An aspartate sits in a loop of the target, the Vibrio sulfur relay protein TusB, at a site that also includes a helical serine and several hydrophobic side chains. The binder is a 113-residue nanobody, numbered sequentially rather than by an antibody scheme. Every structure and every effect on binding described here is computed, not measured.

The target sequence is MLHIIKTIDAIEDSLLFSHLDDQFILVEDAVYGLISQKVLNGPIKDHLDHCYALAQDVQARGLDVQSIFKSQLVDFDAFVGLTEMHIQTMTWE

The starting binder, and first running best, is QVQLQESGGGLVQAGGSLRLSCAASGNSFRTYRMGWYRQAPGKEREFVAAINIFGYADYADSVKGRFTISRDNAKNTVYLQMNSLKPEDTAVYYCASGFDSYWGQGTQVTVSS

Computed backbone of the complex, before any changes:
């Protein structure tokens, strides 16, 4: 399942419903979590290896994400690719 | 969960090349960003390279242009091709999930001048 997360507040709920091969993408205001130590040290910490962020939303907000996460910034074509890898998607807001 | 096993380390002269391999277990490899870190004696562990499921790679500035990370999803294997090796590259190299979530045992790389 792909989890599309639109807000920081929705991150924990998406993680609670996740399975081993699920993936996550931060979109809209959820991308602010990538510059928050509280968020990064919380439950998402062990999921960043299969967590992406929409590059457009990060750029639109002028966020300077950590260098080790930059390859996890995806354009819209890669986002479509993520949706095609999974039978189901779920949006969290 | 991912279990990781590194191989391919050894002793090499400066200017030489090595290829490290990391065998990963489990289906989660296909959905995980994978990477390499290294730790020299008396130093903190540092990021070397990572590659995501789409083949996009990040490199530390110190290795950019000399090292190439790749992955073979069919074999659940990540590779690090290390060219133009320098004595400063001497370290234990760890395969990792890219964000320190899962670690291998490490493989020693020693570059002699």
């Amino acid at each position: 399942m792909l989890h599309i997360i639109k807000t920081i507040d929705a991150i924990e709920d998406s993680l609670l419903f996740s399975h081993l091969d699920d993936q996550f993408i931060l979109v809209e205001d959820a991308v602010y979590g990538l510059i928050s130590q509280k968020v990064l040290n919380g439950p998402i910490k062990d999921h960043l290896d299969h967590c992406y962020a929409l590059a457009q939303d990060v750029q639109a907000r002028g966020l300077d994400v950590q260098s080790i996460f930059k390859s996890q910034l995806v354009d819209f074509d890669a986002f479509v690719g993520l949706t095609e890898m999974h039978i189901q998607t779920m949006t969290w807001e | 969960q991912v279990q990781l096993q590194e191989s391919g380390g050894g002793l090499v002269q400066a200017g030489g090349s090595l290829r490290l391999s990391c065998a990963a277990s489990g289906n989660s490899f296909r959905t995980y960003r994978m990477g390499w870190y290294r730790q020299a004696p008396g130093k903190e562990r540092e990021f070397v390279a990572a590659i995501n499921i789409f083949g996009y790679a990040d490199y530390a500035d110190s290795v950019k242009g000399r090292f190439t990370i790749s992955r073979d999803n069919a074999k659940n294997t990540v590779y690090l091709q290390m060219n133009s090796l320098k004595p400063e590259d001497t370290a234990v190299y760890y395969c990792a999930s890219g964000f320190d979530s899962y670690w291998g045992q490490g493989t020693q790389v020693t570059v002699s001048s």

## Asp58→Glu

The binder's Asp58, in CDR2, hydrogen-bonds to the target's Ser71. How does Asp58→Glu affect affinity?

It is predicted to lower it, and the change is dropped. The candidate has no reliable pose to inspect, but the longer side chain may fit poorly beside that serine.

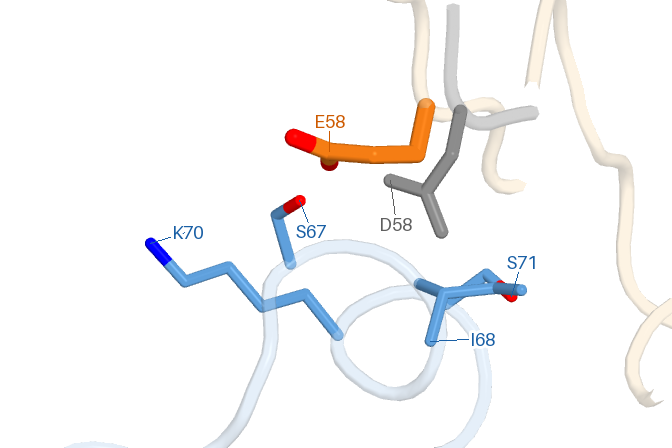
Asp58→Glu, with the old side chain gray, the new one orange, and target residues Ser67, Ile68, Lys70 and Ser71 blue. Here and below, any dashes link polar atoms that lie close in one sampled model; the text counts only contacts that most of the models share.

## Arg33→Ala and Phe99→Arg

Arg33, in CDR1, hydrogen-bonds to the target's Ser71 and the backbones of Asp49 and Ile68. Phe99, in CDR3, lies against the target's Leu48, Asp49, Ile68, Phe69 and Gln72. Is Arg33→Ala with Phe99→Arg beneficial, detrimental or neutral?

Detrimental, by prediction, and the binder cannot be placed with confidence. Losing side-chain hydrogen bonds or bringing a charge to a largely hydrophobic patch could each be responsible.

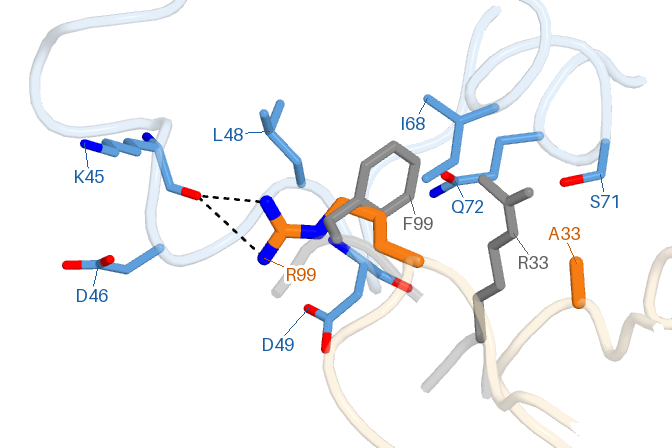
Arg33→Ala and Phe99→Arg, with target residues including Leu48, Asp49, Ile68 and Ser71.

## Arg33→Lys

Could Arg33→Lys, which replaces the group bonded to the target's Ile68 backbone and Ser71, weaken the interaction?

Yes, it is expected to, so the starting design stays. No dependable pose emerges. Positive charge alone seems insufficient, perhaps because lysine lacks arginine's reach and broad spread of hydrogen-bond donors.

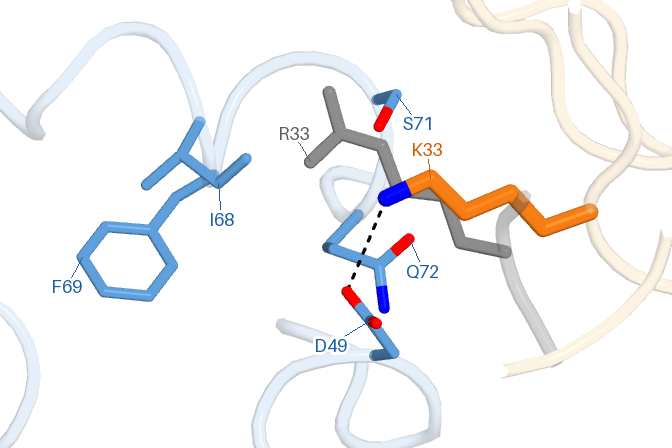
Arg33→Lys beside the target's Asp49, Ile68, Phe69, Ser71 and Gln72.

## Asp58→Gly

Does Asp58→Gly, which removes the side chain bonded to the target's Ser71, make a better or a worse binder?

A better one in the model, and it becomes the running best. Gly58 only grazes the target's Ser67, Lys70 and Ser71, and the pose shifts. The binder's Phe47, Asn52 and Tyr56 gain contact with the target's Ser67, Ser71 and Val74 respectively, while Thr31 leaves the target's Gln23. Removing the side chain probably lets neighboring residues settle against the helix.

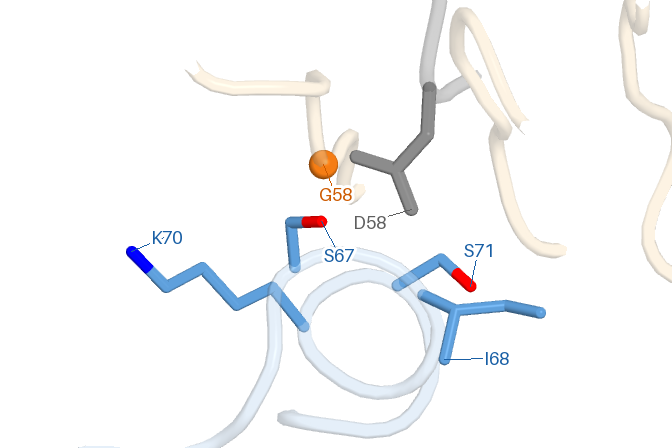
Asp58→Gly beside the target's Ser67, Ile68, Lys70 and Ser71.

## Ile53→Val and Gly58→Asn

In CDR2, Ile53 brushes the target's Tyr52 and Met85, and Gly58 skims the helix around Ser71. Do Ile53→Val and Gly58→Asn make the binder weaker?

Yes, far weaker by prediction, with no trustworthy pose. The valine's part cannot be separated, but the result fits the idea that position 58 has little room for a side chain.

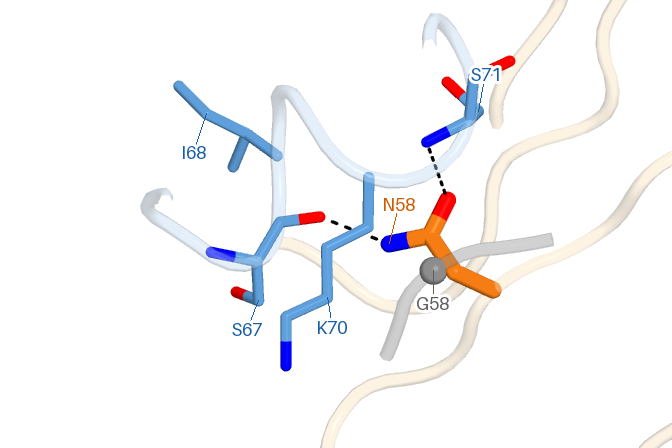
Gly58→Asn beside the target's Ser67, Ile68, Lys70 and Ser71.

## Asn52→Asp and Phe54→Ile

The binder's Asn52 touches the target's Tyr52 and hydrogen-bonds to the Ser71 backbone. Its CDR2 neighbor Phe54 covers the target's Tyr52, Ala78, Leu82 and Met85. Should a candidate with Asn52→Asp and Phe54→Ile bind worse than the running best?

Yes, it is expected to bind worse. Asp52 keeps only the target's Tyr52, and Ile54 only Met85. Aspartate cannot donate a hydrogen bond as asparagine does, and isoleucine covers less surface than a ring, so both may contribute.

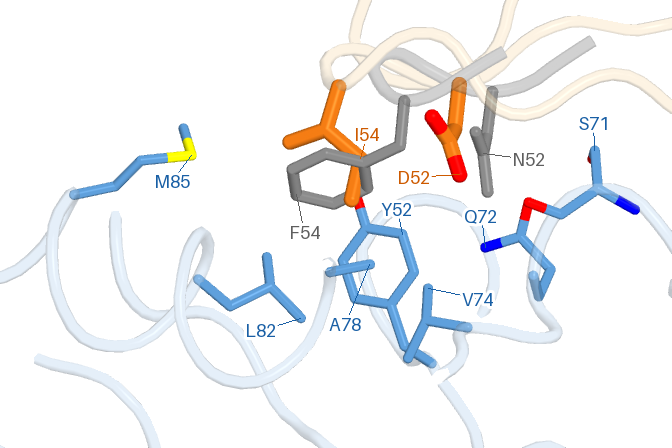
Asn52→Asp and Phe54→Ile, with target residues including Tyr52, Ser71, Ala78, Leu82 and Met85.

## Arg33→Phe and Gly98→His

Arg33 now hydrogen-bonds to the target's Ser71, Gln72 and Ile68 backbone, while Gly98, in CDR3, just reaches the target's Asp49. What do Arg33→Phe and Gly98→His do to affinity?

They lower predicted affinity. Phe33 rests against the target's Asp49, Tyr52, Ser71 and Gln72, and His98 takes over the arginine's hydrogen-bond partners. Phe99 loses its backbone bond to the target's Asp49, but the contacts do not clearly explain the decline.

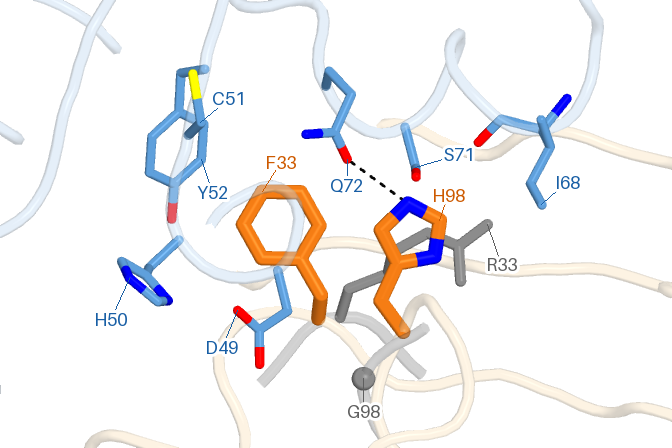
Arg33→Phe and Gly98→His, with target residues including Asp49, Tyr52, Ile68, Ser71 and Gln72.

## Ile51→Ala and Gly98→Asn

Ile51, in CDR2, has only faint contact with the target's Ser71, as Gly98 does with Asp49. Would Ile51→Ala with Gly98→Asn count as beneficial, detrimental or neutral?

Beneficial, as computed, and both changes are carried forward. Ala51 remains marginal, while Asn98 fits against the target's Asp49. In CDR1, Phe29 gains the target's Leu20 and Asp21, and Tyr32 gains Gln23. An amide is a plausible partner for aspartate, though this candidate alone cannot divide the credit.

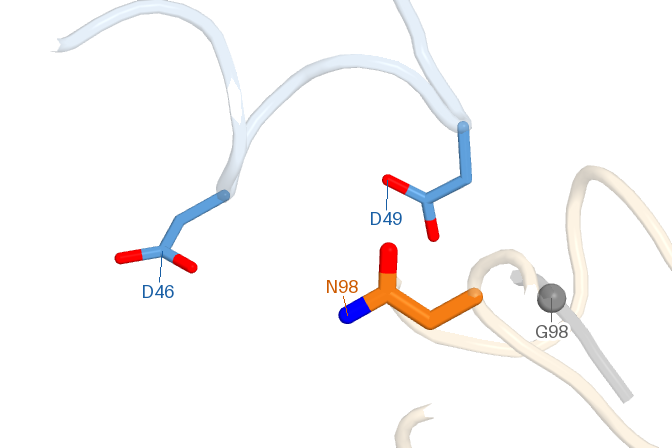
Gly98→Asn beside the target's Asp46 and Asp49.

## Ala51→Ile

Ala51 hardly reaches the target's Ser71. Could reversing it alone, with Ala51→Ile, weaken the interaction?

Yes, the predicted loss is large, and alanine stays. Ile51 makes the same faint contact. Arg33 gains a salt bridge to the target's Asp49, but Phe29 and Tyr32 lose their new contacts. The effect looks indirect, perhaps arising from how the loops sit in this particular sequence.

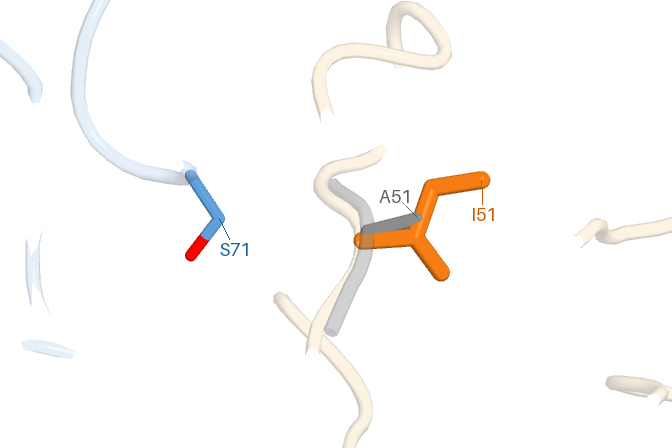
Ala51→Ile beside the target's Ser71.

## Arg30→Tyr and Asn98→His

Arg30, in CDR1, hydrogen-bonds to the backbone of the target's Asp46, and Asn98 leans on the target's Asp49. Do Arg30→Tyr and Asn98→His give a better or a worse binder?

A far worse one, by prediction. The pose moves, Tyr30 finds no lasting partner, and His98 merely brushes the target's Gln23. The binder's Asp100 ends up near the target's Asp49, so repulsion may add to the cost of the lost contacts.

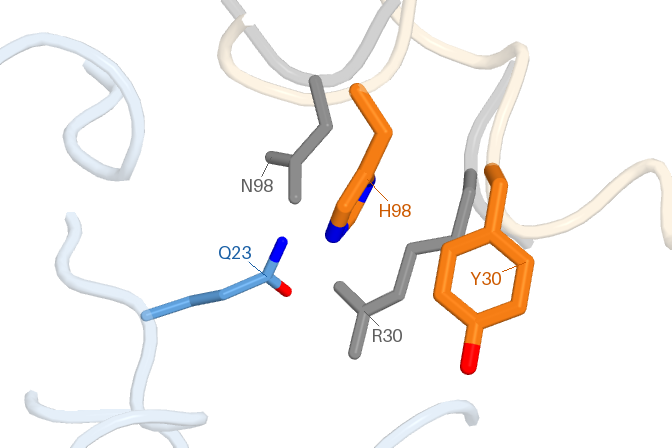
Arg30→Tyr and Asn98→His with the target's Gln23, the old binder laid onto the new pose.

## Thr31→Arg and Tyr56→Ser

Thr31, in CDR1, has no consistent contact. Tyr56, in CDR2, lies across the target's Val74, Asp75 and Ala78 and hydrogen-bonds to Asp75. Do Thr31→Arg and Tyr56→Ser make the binder weaker?

Yes, much weaker in the model. Arg31 reaches the target's Asp21 and Gln23, but Ser56 only skims Ser71, and Phe29 leaves the target's Leu20 and Asp21. Losing the tyrosine's broad contact is a plausible cause, although the arginine may also displace CDR1.

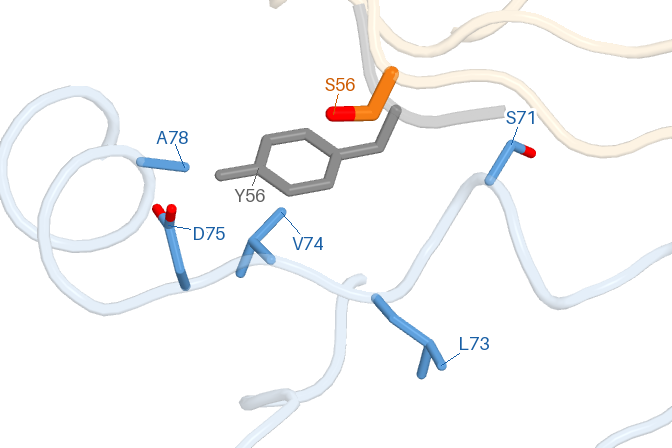
Tyr56→Ser beside the target's Ser71, Leu73, Val74, Asp75 and Ala78.

## Asn98→Gly

Asn98 sits against the target's Asp49. Should the Asn98→Gly candidate bind worse than the running best?

Yes, it is predicted to, and asparagine stays. Gly98 scarcely meets that aspartate, and Arg33 loses its packing there, though Phe99 regains its backbone bond. This single change suggests that the asparagine contributes in its own right.

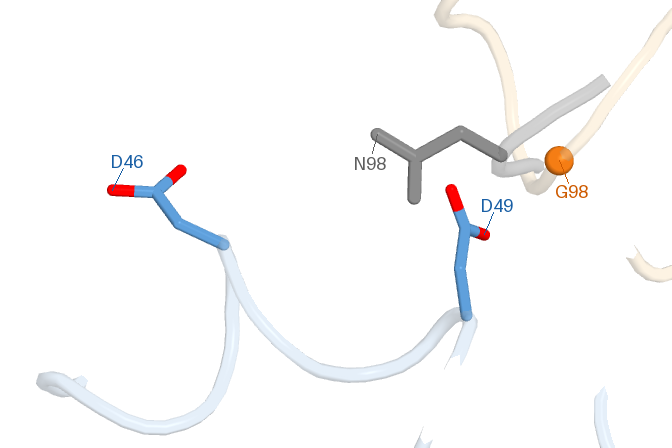
Asn98→Gly beside the target's Asp46 and Asp49.

## Phe29→His and Phe99→Trp

Phe29 touches the target's Leu20 and Asp21, and Phe99 nestles among the target's Leu48, Asp49, Ile68, Phe69 and Gln72. How do Phe29→His and Phe99→Trp affect affinity?

Computed affinity falls sharply. In a shifted pose, His29 grazes the target's Gln23 and Trp99 keeps only Asp49. Tryptophan may be too bulky for the space phenylalanine fills, but the histidine could share the blame.

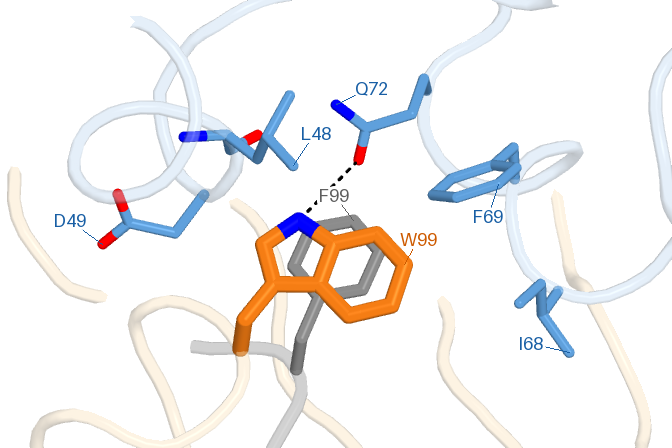
Phe99→Trp beside the target's Leu48, Asp49, Ile68, Phe69 and Gln72.

## Thr31→Ile and Ala51→Ile

Thr31 has no regular partner, and Ala51 just reaches the target's Ser71. Is Thr31→Ile with Ala51→Ile beneficial, detrimental or neutral?

It is predicted to be beneficial, and the candidate becomes the running best. Neither isoleucine adds a contact. Elsewhere, Arg30 forms a salt bridge with the target's Asp21, Asn98 hydrogen-bonds to the target's Asp49, and Tyr32 also meets that aspartate, while Phe29 loses its packing.

Because Ala51→Ile alone fares so badly, Thr31→Ile makes the difference when Ile51 is present, perhaps by reshaping CDR1.

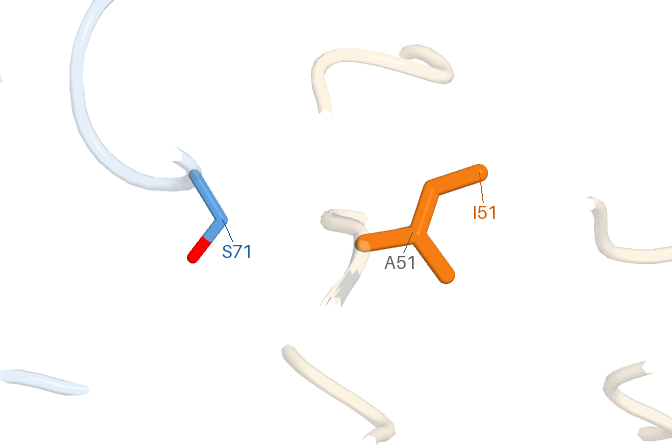
Ala51→Ile beside the target's Ser71.

## Tyr32→Asn and Arg33→Gln

Tyr32 lies against the target's Gln23, Asp49 and His50, and Arg33 bonds to the target's Ser71 and Ile68 backbone. Could Tyr32→Asn with Arg33→Gln weaken the interaction?

Yes, it is expected to weaken it greatly. Asn32 hydrogen-bonds to the target's Gln23, Tyr52 and Asp49 backbone, while Gln33 keeps only the bond to Ser71. The new polar contacts apparently cannot replace the aromatic ring, the arginine's reach, or both.

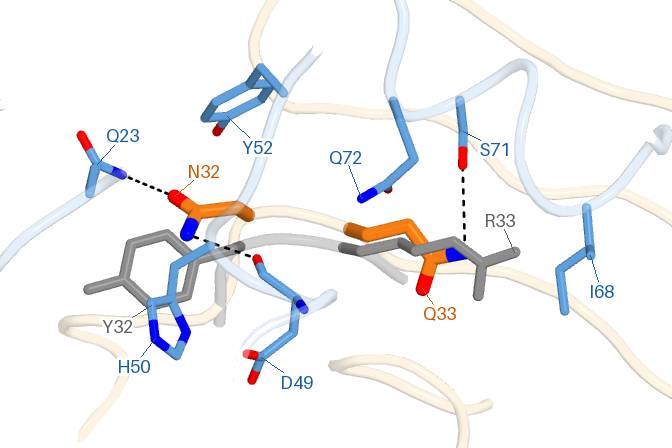
Tyr32→Asn and Arg33→Gln, with target residues including Gln23, Asp49, His50, Tyr52, Ile68 and Ser71.

## Asn98→Val and Phe99→Lys

Asn98 hydrogen-bonds to the target's Asp49, and Phe99 covers the patch around the target's Leu48, Ile68 and Phe69. Should Asn98→Val with Phe99→Lys bind worse than the running best?

Yes, far worse by prediction, and no convincing pose is found. Valine's side chain cannot hydrogen-bond, and lysine brings charge to a greasy surface, so either could be at fault.

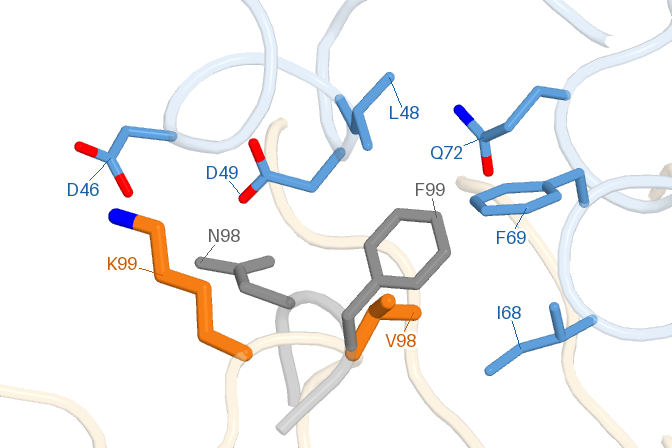
Asn98→Val and Phe99→Lys laid onto the earlier design's pose, with target residues including Leu48, Asp49, Ile68 and Phe69.

## The overall best

Which design comes out ahead?

It is the one that differs from the start by Thr31→Ile, Asp58→Gly and Gly98→Asn, with position 51 back at isoleucine. It is predicted to bind far better than the start, and its interface is modelled with confidence.

Its sequence is QVQLQESGGGLVQAGGSLRLSCAASGNSFRIYRMGWYRQAPGKEREFVAAINIFGYAGYADSVKGRFTISRDNAKNTVYLQMNSLKPEDTAVYYCASNFDSYWGQGTQVTVSS

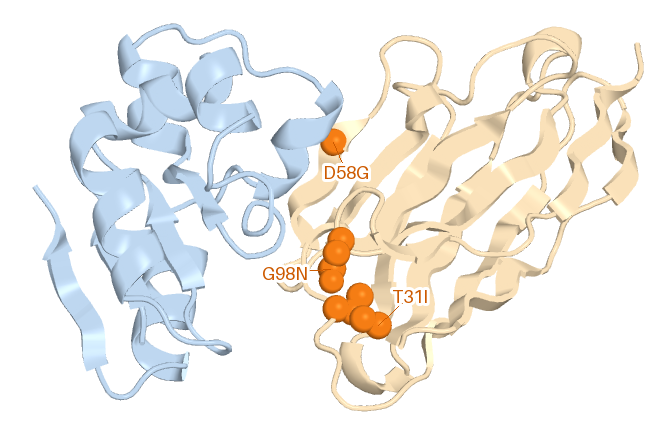
The whole final complex, with the target pale blue, the binder pale orange and the side chains that differ from the start as orange spheres.

## What does this target want from a binder?

The predictions favor aromatic side chains on the target's hydrophobic patches: binder Phe99 against Leu48, Ile68 and Phe69, binder Phe54 against Tyr52, Ala78, Leu82 and Met85, and binder Tyr56 across Val74 and Ala78. Tyr32 adds a ring beside the target's Gln23 and His50. Each is replaced only alongside another change, so its individual importance is inferred.

They also favor well-placed hydrogen-bond donors, with Arg33 serving the target's Ser71 and Ile68 backbone, Asn98 its Asp49, and probably Asn52 its Ser71 backbone. Binder position 58 does best as glycine. Positions 31 and 51 are best judged together, since Ile51 fares well with Ile31 and poorly with Thr31.

The predictions argue against longer side chains at 58, replacing Arg33 even with lysine, charge or extra bulk at 99, and trading the central rings for smaller residues, even where new hydrogen bonds appear.